An arginine on a β-strand of Rof, a transcriptional antiterminator from Gammaproteobacteria, was the most distinctive residue of the site studied here. It lay between a glutamate and a valine, with a second arginine just beyond, and the neighbouring helix offered a mixture of acidic and hydrophobic side chains. The binder was a nanobody of 125 residues. All structures were computed, and the consequences of each substitution were deduced from how a model rated the predicted interface, with nothing measured.

The target sequence was: MSSNDYQPISCDLHSEYELLAMHRKPVTVQYLDDQGAEQHFQGIIKDLVTRDGAEYMQLEGEDGTLEVRLDRIERVRKH

The starting nanobody sequence was: QVQLVESGGGLVQAGGSLRLACIASGRTSSIAAMAWFRQAPGKEREFVAAITVLAGSTYYGESVKGRFTISRDNAKNTVYLQMNRLKPEDTAVYFCAAQEDLVTHRFRAEDFDFWGQGTQVTVSS

Predicted complex (target, then binder):
């Protein structure tokens, strides 16, 4: 799986995610996996990281952890 | 749930100004963004403007960019739409809307969970 197809999200949206991470509130993230299928994960945003030209959100929840590319996130609900 | 109540509509001459307000009540802590839509007779509901709660980012429909300003008063859970240089084609029912999810694409009516009853804005020539 190559990160060369990453489409950077807008600066405004990135700022929304940064502020959500700073508030440490539980969120539910709806995202598309590598197969294009809709997935959901509930947890707390731990960090936003850049690696190999792509940006990722790292989450921790009761059922483990998730790392998801920012351009694959469709919705974020705070709780 | 969330309840939304609009105010500030009315009759105004072309070139004039109006300020709409939308007061949110209920479980307002769950709101991620608030928006204004409008609907003229025989037309589909059109996105006008949106503001996100956390970052305060603002978005505008192309037909109102530069003339309308959306703003939010956090202390009062109130969103405002300042409408300047009004034109007859701005005549519509204006609806306040709120979404609980932060949607990462566009502000489409189908993505909003709560709606007000609407307030009429009429711009005479």
């Amino acid at each position: 799986m190559s990160s060369n197809d990453y489409q950077p999200i807008s600066c405004d949206l990135h700022s929304e995610y940064e502020l959500l991470a700073m508030h440490r509130k539980p969120v539910t993230v709806q995202y598309l996996d590598d197969q294009g299928a809709e997935q959901h994960f509930q947890g707390i945003i731990k960090d936003l990281v850049t690696r190999d030209g792509a940006e990722y959100m790292q989450l921790e929840g009761e059922d483990g952890t998730l790392e998801v590319r920012l351009d694959r996130i469709e919705r974020v609900r705070k709780h | 749930q969330v309840q939304l109540v609009e105010s500030g509509g009315g009759l105004v001459q072309a070139g004039g100004s109006l300020r709409l307000a939308c007061i949110a009540s209920g479980r307002t802590s769950s709101i991620a963004a608030m928006a204004w839509f409008r609907q003229a007779p025989g037309k589909e509901r059109e996105f006008v403007a949106a503001i996100t709660v956390l970052a305060g980012s603002t978005y505008y429909g192309e037909s109102v960019k530069g003339r309308f300003t959306i703003s939010r008063d956090n202390a009062k859970n109130t969103v405002y739409l300042q409408m300047n240089r009004l034109k007859p084609e701005d005549t519509a029912v204006y609806f306040c809307a709120a979404q609980e999810d932060l949607v990462t694409h566009r502000f489409r009516a189908e993505d909003f969970d709560f709606w007000g009853q609407g307030t009429q804005v009429t711009v005479s020539s």

Residues are numbered sequentially along each chain, without an antibody numbering scheme. In the starting model, the nanobody's CDR2 loop lay against the helix, with Thr52 and Ala55 at Rof's Glu16, Leu54 near Leu19 and Leu20, and Ser57 at Asp12. CDR3 ran along the strand, where its Glu100, Asp101 and Asp111 formed salt bridges with the target's arginines, Arg75 and Arg77. Each mutant was made from, and compared with, the best design up to that point, called the template. Substitutions always refer to the nanobody.

The first mutant, L54Y in CDR2, came out behind in the prediction. Leu54 had rested on Leu19, Leu20 and His23 of the target, a largely hydrophobic patch well suited to an aliphatic side chain. With tyrosine there, the model could not place the nanobody reliably, so no new contacts could be read. The longer, rigid ring and its hydroxyl group may have fitted the patch poorly.

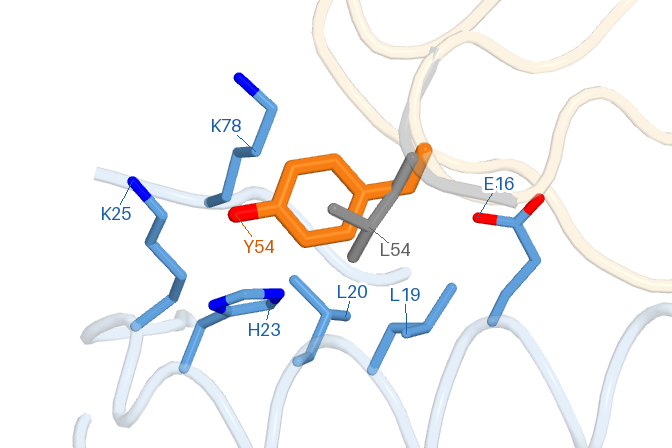
L54Y beside Rof's Glu16, Leu19, Leu20 and His23, with the old side chain in gray, the new one in orange and target residues in blue. Each close-up shows one of several predicted models, with close polar atoms joined by dashes; the text follows the consensus of the predictions, so the two can differ.

With L102R and T104Y together in CDR3, the modelled interaction got weaker. Leu102 had linked the two parts of the site, its side chain touching Rof's Leu13, Glu16 and Tyr17 while its backbone hydrogen-bonded to that of Val76. Thr104 had contacted the target's Leu13 and formed hydrogen bonds to the backbone of Ile73 and Glu74. The mutant's orientation was uncertain. A charge in a partly hydrophobic setting or a bulky ring against the strand could each have been responsible.

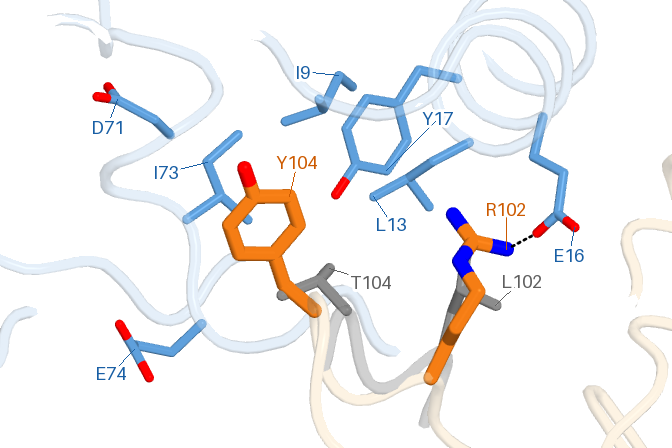
L102R and T104Y with target residues including Leu13, Glu16, Tyr17, Ile73 and Glu74.

A55L, in CDR2, ranked lower than the template. The small Ala55 had sat against Rof's Glu16 and hydrogen-bonded to it through the backbone. No dependable arrangement emerged for the mutant, and leucine may have reached too far for the loop to stay so close to the helix.

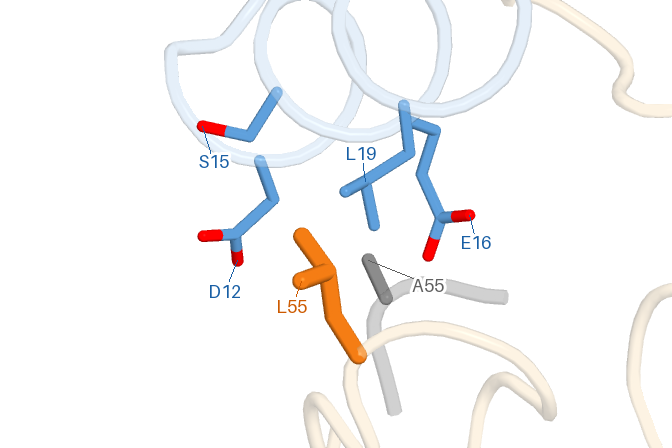
A55L near Asp12, Ser15, Glu16 and Leu19 of Rof.

Predicted binding was weaker when A55V was combined with Y59V. Valine added branching where Ala55 had met the target's Glu16, while the other substitution removed a CDR2 aromatic ring that had only grazed Asp12. The complex was too uncertain to interpret, and the loss could not be assigned to either position.

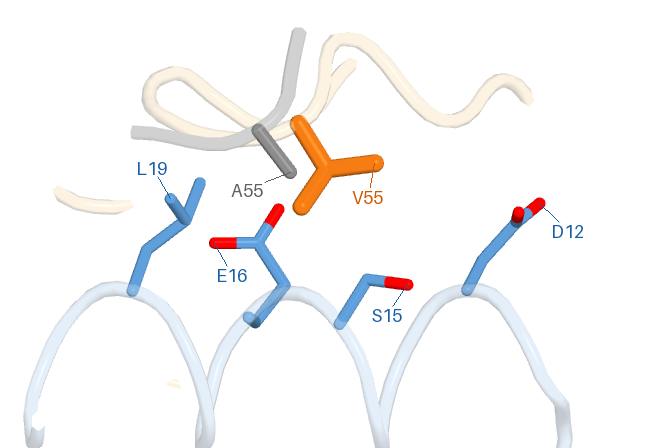
A55V shown against the target's Asp12, Ser15, Glu16 and Leu19.

The CDR3 pair V103Q and D111F came out behind in the prediction. Both original residues had engaged Rof's Arg75, Val103 by lying against it and Asp111 through a salt bridge. An arginine offers a hydrocarbon stem as well as a charged tip, and this mutant gave up a nonpolar neighbour and an acidic partner at once. That was a plausible cause, although the model gave no trustworthy structure in which to check it.

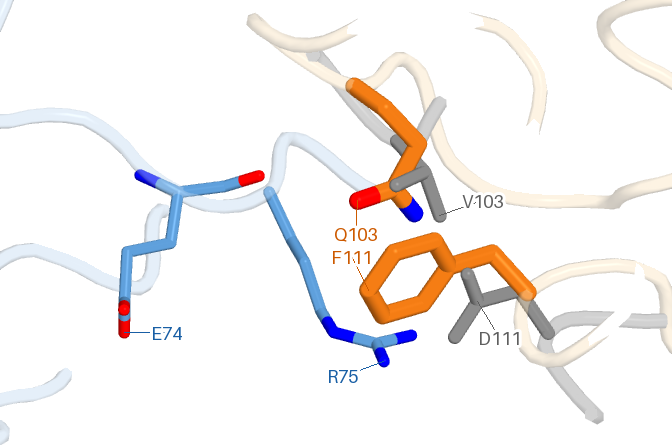
V103Q and D111F with Glu74 and Arg75 of the target.

S29N, in CDR1, left the ranking essentially unchanged. Serine and asparagine alike made only glancing contact with Rof's Lys78, as might be expected for an exchange of small polar residues at the rim of an interface. The template kept its serine.

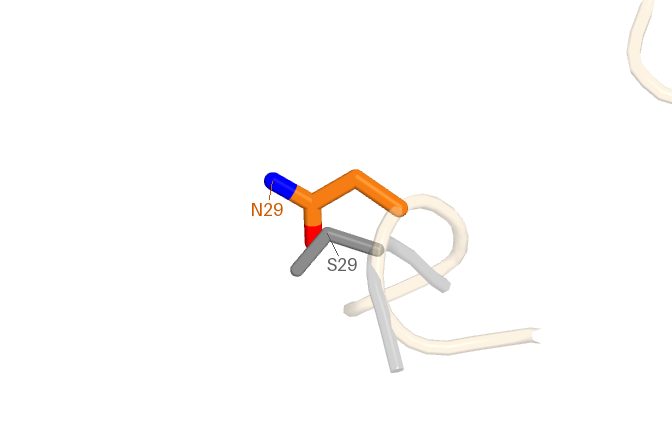
S29N, with no target residue close enough to be drawn.

For the mutant carrying S30A and L102D, the modelled interaction got weaker. Ser30 of CDR1 had made no consistent contact, whereas Leu102 had nestled against the target's Leu13, Glu16 and Tyr17. Aspartate would have removed hydrophobic surface there and brought a negative charge near Glu16. It was therefore the likelier culprit, but the mutant could not be positioned with confidence and neither substitution was tested alone.

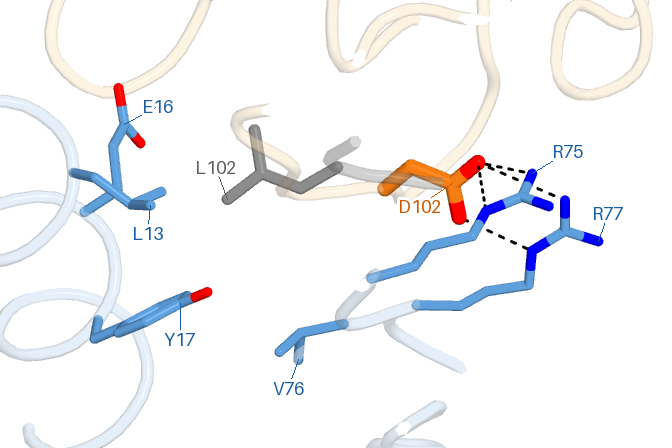
L102D among Rof's Leu13, Glu16, Tyr17, Arg75, Val76 and Arg77.

L54P ranked lower, and the model settled on no clear binding mode for it. Proline lacks the reach with which Leu54 had covered the target's Leu19, Leu20 and His23, and it restricts the backbone as well. Taken with L54Y, this suggested that the patch preferred the size and flexibility of leucine.

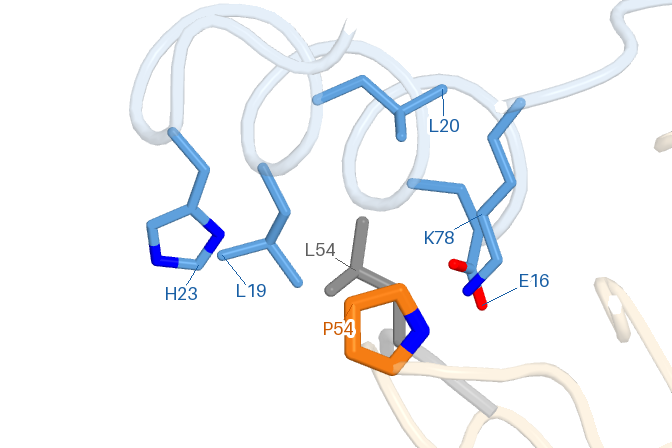
L54P facing Glu16, Leu19, Leu20 and His23 of Rof.

V103I came out ahead in the prediction and became the template. Like valine, isoleucine lay against Rof's Arg75, and its extra carbon may have covered the arginine's stem more fully. The other changes did not explain the gain: the nanobody's Thr104 lost its contacts with Ile73 and its backbone-to-backbone hydrogen bond with Glu74, and its Arg106 moved close to the like charge of Arg75. Because the substitution was made alone, the improvement could nevertheless be credited to it.

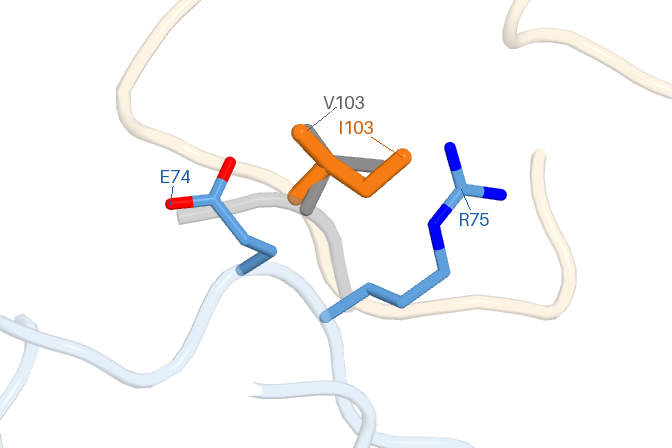
V103I next to the target's Glu74 and Arg75.

On this new template, predicted binding was much weaker with D101E. Asp101 of CDR3 had been in contact with both Arg75 and Arg77 of Rof and had formed salt bridges with them. Glutamate kept the charge but lengthened the side chain by one methylene group, and the model no longer found a reliable complex. In this particular arrangement of the loop, the position of the carboxylate may have mattered as much as its charge.

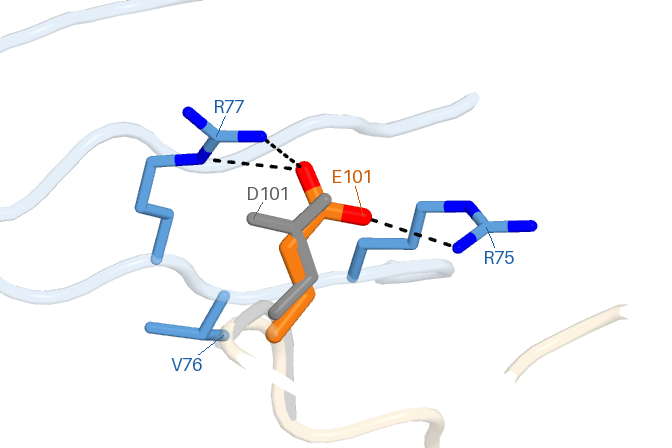
D101E with Rof's Arg75, Val76 and Arg77.

The CDR2 combination of L54I and Y59P ranked far lower. In the template, Leu54 had touched the target's Leu19 and Leu20, while Tyr59 had brushed Asp12. Isoleucine preserved hydrophobicity but moved the branch nearer the backbone, and proline could have disturbed the nanobody's own strand at the end of the loop. With the mutant's placement unresolved, these possibilities could not be separated.

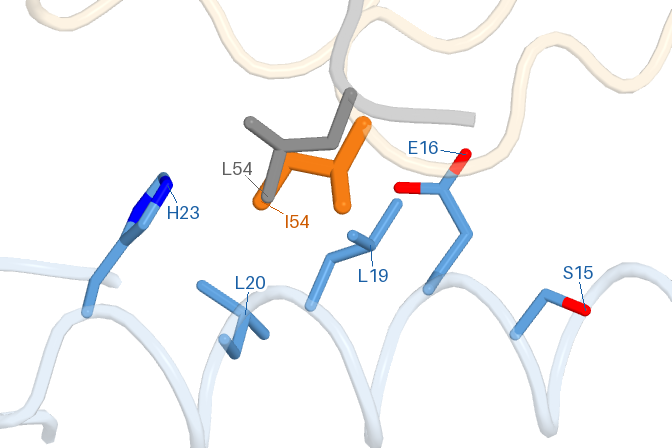
L54I near the target's Ser15, Glu16, Leu19 and Leu20, with the mutant laid onto the earlier design's pose.

When A55V was paired with L102I, the modelled interaction got stronger, and both substitutions entered the template. The nanobody shifted on the target. Ala55 had contacted only Glu16, whereas Val55 spread across Asp12, Ser15 and Glu16, though without the former backbone hydrogen bond. Leu102 had touched Glu16 and bonded to the backbone of Val76, but Ile102 lay against Arg75 and Arg77.

Elsewhere in the nanobody, Ser57 gained a hydrogen bond to Glu16, Ile103 reached that same glutamate, and Asp101 paired its backbone with that of Lys78. In exchange, Leu54 left Rof's Leu20, Asp101 no longer lay against Arg75, and Glu100 lost its salt bridge with Arg77. Compact, branched side chains appeared to suit the new arrangement, though neither substitution could be credited alone. The earlier loss with A55V and Y59V evidently did not reflect a general intolerance of valine at position 55.

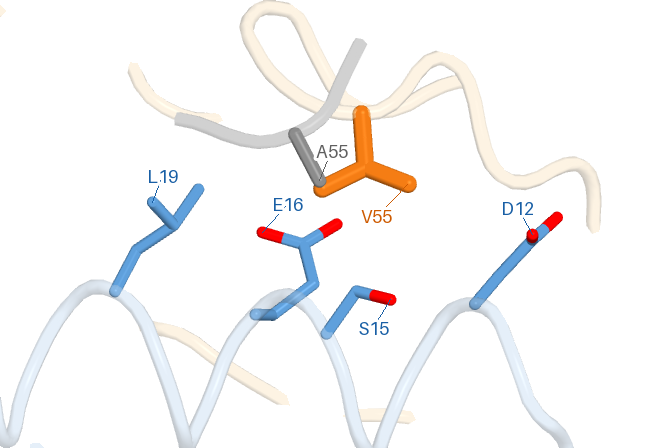
A55V alongside Asp12, Ser15, Glu16 and Leu19 of the target.

D101I with R108L, both in CDR3, came out behind in the prediction. Asp101 had been contacting Rof's Lys78, while Ile101 lay against Arg75 and Arg77 with no charge to offer them. Arg108 had touched Arg75 despite their like charges, and Leu108 made no lasting contact. The nanobody moved again, so that Ser29, Ile31 and Ala32 of CDR1 met Lys78, but Val55 and Ser57 lost the target's Asp12 and Ser57 lost its hydrogen bond to Glu16. Relief of the apparent repulsion seemed not to compensate for the missing acid and the looser hold on the helix.

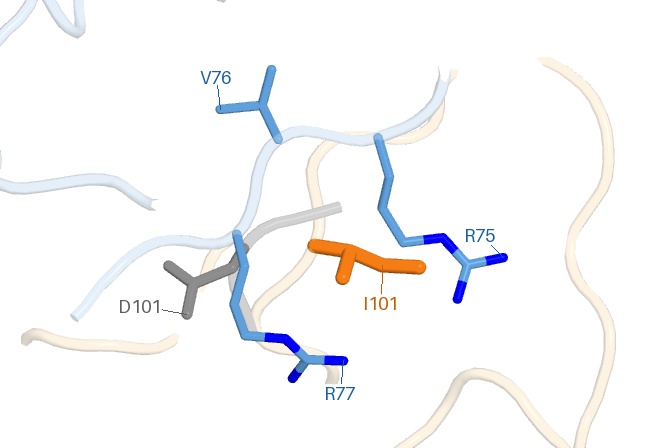
D101I with Rof's Arg75, Val76 and Arg77, the old binder being laid onto the new pose.

Predicted binding was far weaker for the CDR3 mutant I102W with R106K. Lys106 reproduced the contacts of Arg106, including a salt bridge with the target's Glu74 and a backbone hydrogen bond to Arg75. Trp102 retained the isoleucine's contacts with Arg75 and Arg77 and added Gln30 and Val76, while the nanobody's Ile103 lost touch with Rof's Leu20. The contacts hardly accounted for so large a drop. The bulky indole may have strained the loop, and touching more of the target had brought no predicted advantage.

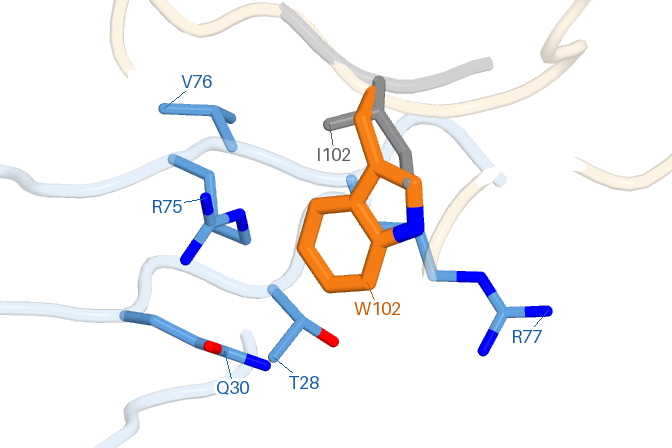
I102W with the target's Thr28, Gln30, Arg75, Val76 and Arg77.

With D111R alone, the modelled interaction got much weaker. Asp111 had kept its salt bridge with Rof's Arg75 in each template so far, and reversing the charge would have turned that attraction into repulsion. No credible complex was obtained. The result agreed with the earlier loss involving D111F and pointed to a need for an acid at this position.

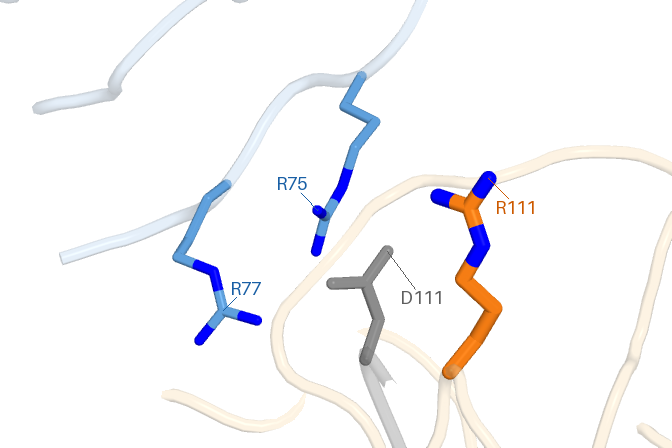
D111R near Arg75 and Arg77 of Rof.

S57R and Y59W, made together in CDR2, ranked far lower. Ser57 had lain against the target's Asp12 and hydrogen-bonded to Glu16, while Tyr59 had only skimmed Leu13. An arginine might have been expected to complement those acids, yet the model could not dock this mutant with any certainty. Two larger side chains may have crowded the helix, or the replacement of Tyr59 may have unsettled the loop.

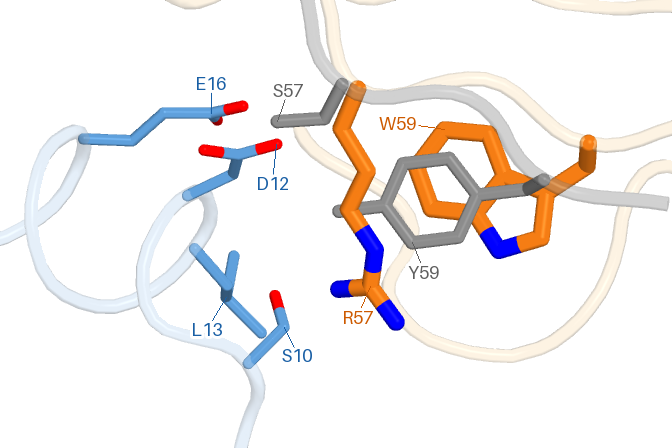
S57R and Y59W beside the target's Ser10, Asp12, Leu13 and Glu16.

The mutant combining G56D in CDR2 with T104P in CDR3 came out ahead in the prediction and was adopted as the template. Neither glycine nor aspartate at position 56 made steady contact with Rof. Thr104 had touched Arg75 and hydrogen-bonded to the backbone of Glu74, whereas Pro104 rested on Leu13 and Glu74. As the nanobody shifted, its Leu54 gained contacts with Glu16 and Leu20, and its Ser29 formed a backbone hydrogen bond to Lys78. Thr52 and Ser57 gave up their hydrogen bonds to Glu16.

Proline's nonpolar ring was a reasonable match for the target's leucine and may also have stiffened CDR3. An indirect contribution from Asp56, perhaps through the shape of CDR2, could not be excluded.

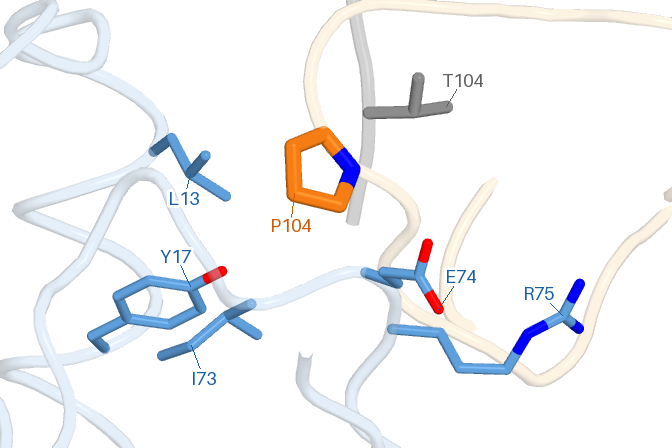
T104P with Rof's Leu13, Tyr17, Ile73, Glu74 and Arg75, the old binder being laid onto the new pose.

S57A with D101E made no appreciable difference to predicted binding, and the template was retained. Ala57 still touched the target's Asp12 without the hydrogen bond that serine had made to it, which suggested that the hydroxyl was dispensable. Asp101 had by now returned to Arg75 and Arg77, and Glu101 preserved both the packing and the salt bridges. The contrast with the earlier D101E mutant implied that tolerance of the longer acid depended on the surrounding sequence and geometry.

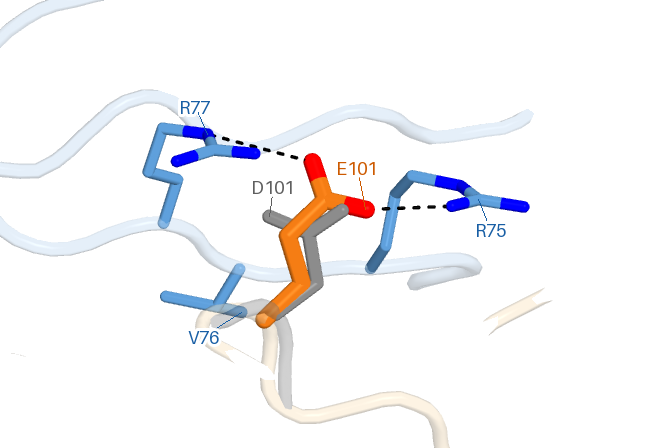
D101E against the target's Arg75, Val76 and Arg77.

Q99R with D101E likewise ranked about level with the template and was not carried forward. Position 99 of CDR3 made no consistent contact as either glutamine or arginine, and Glu101 again formed salt bridges with Rof's Arg75 and Arg77. Since glutamate was tolerated alongside two different substitutions, either acid appeared adequate in this background.

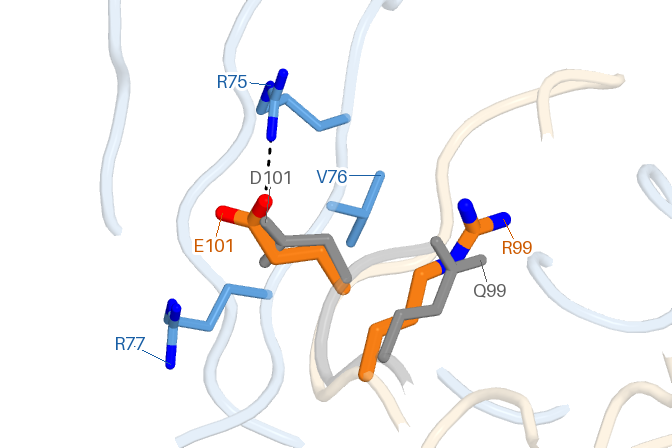
D101E and Q99R, drawn with Arg75, Val76 and Arg77 of Rof.

The best design overall was thus the template carrying A55V, G56D, L102I, V103I and T104P. It ranked far higher than the starting nanobody, and its interface was predicted with confidence.

Its sequence was: QVQLVESGGGLVQAGGSLRLACIASGRTSSIAAMAWFRQAPGKEREFVAAITVLVDSTYYGESVKGRFTISRDNAKNTVYLQMNRLKPEDTAVYFCAAQEDIIPHRFRAEDFDFWGQGTQVTVSS

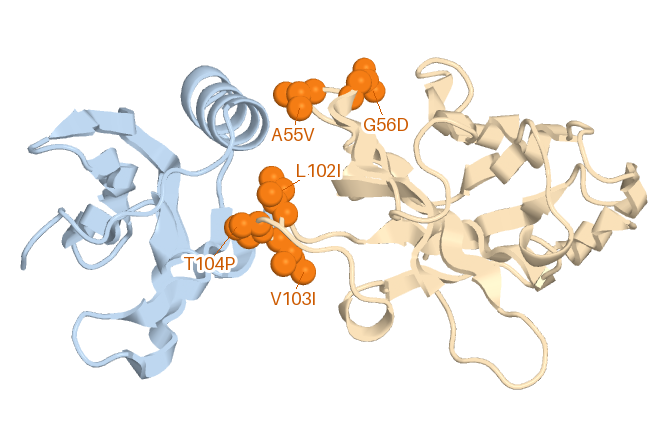
The whole final complex, with Rof in pale blue, the nanobody in pale orange and the side chains that differ from the start as orange spheres.

Taken together, the predictions favored a binder that met Rof's arginines with acids and covered the surrounding surface with compact nonpolar side chains. In CDR3, Glu100 paired with Arg77, Asp111 with Arg75, and Asp101 with both, with glutamate an acceptable alternative at 101 only in the final background. Ile103 lay against Arg75, and Ile102 touched Glu16 while bonding to the backbone of Val76. Pro104 covered Leu13 and Glu74, with the neighbouring His105 on the target's Ile9. Along the helix, the favored CDR2 residues were leucine at 54 against Glu16 and Leu20, valine at 55 across Asp12, Ser15 and Glu16, and a small side chain at 57 beside Asp12.

The predictions disfavored removing the acids at 101 and 111, above all reversing the charge at 111, and they disfavored replacing Leu54 or lengthening position 55 to leucine. Charged or bulky residues at 102, large ones at 57 and 104, and any replacement of Tyr59 also appeared only in mutants that ranked lower, although these were tested in pairs and their individual costs remained uncertain.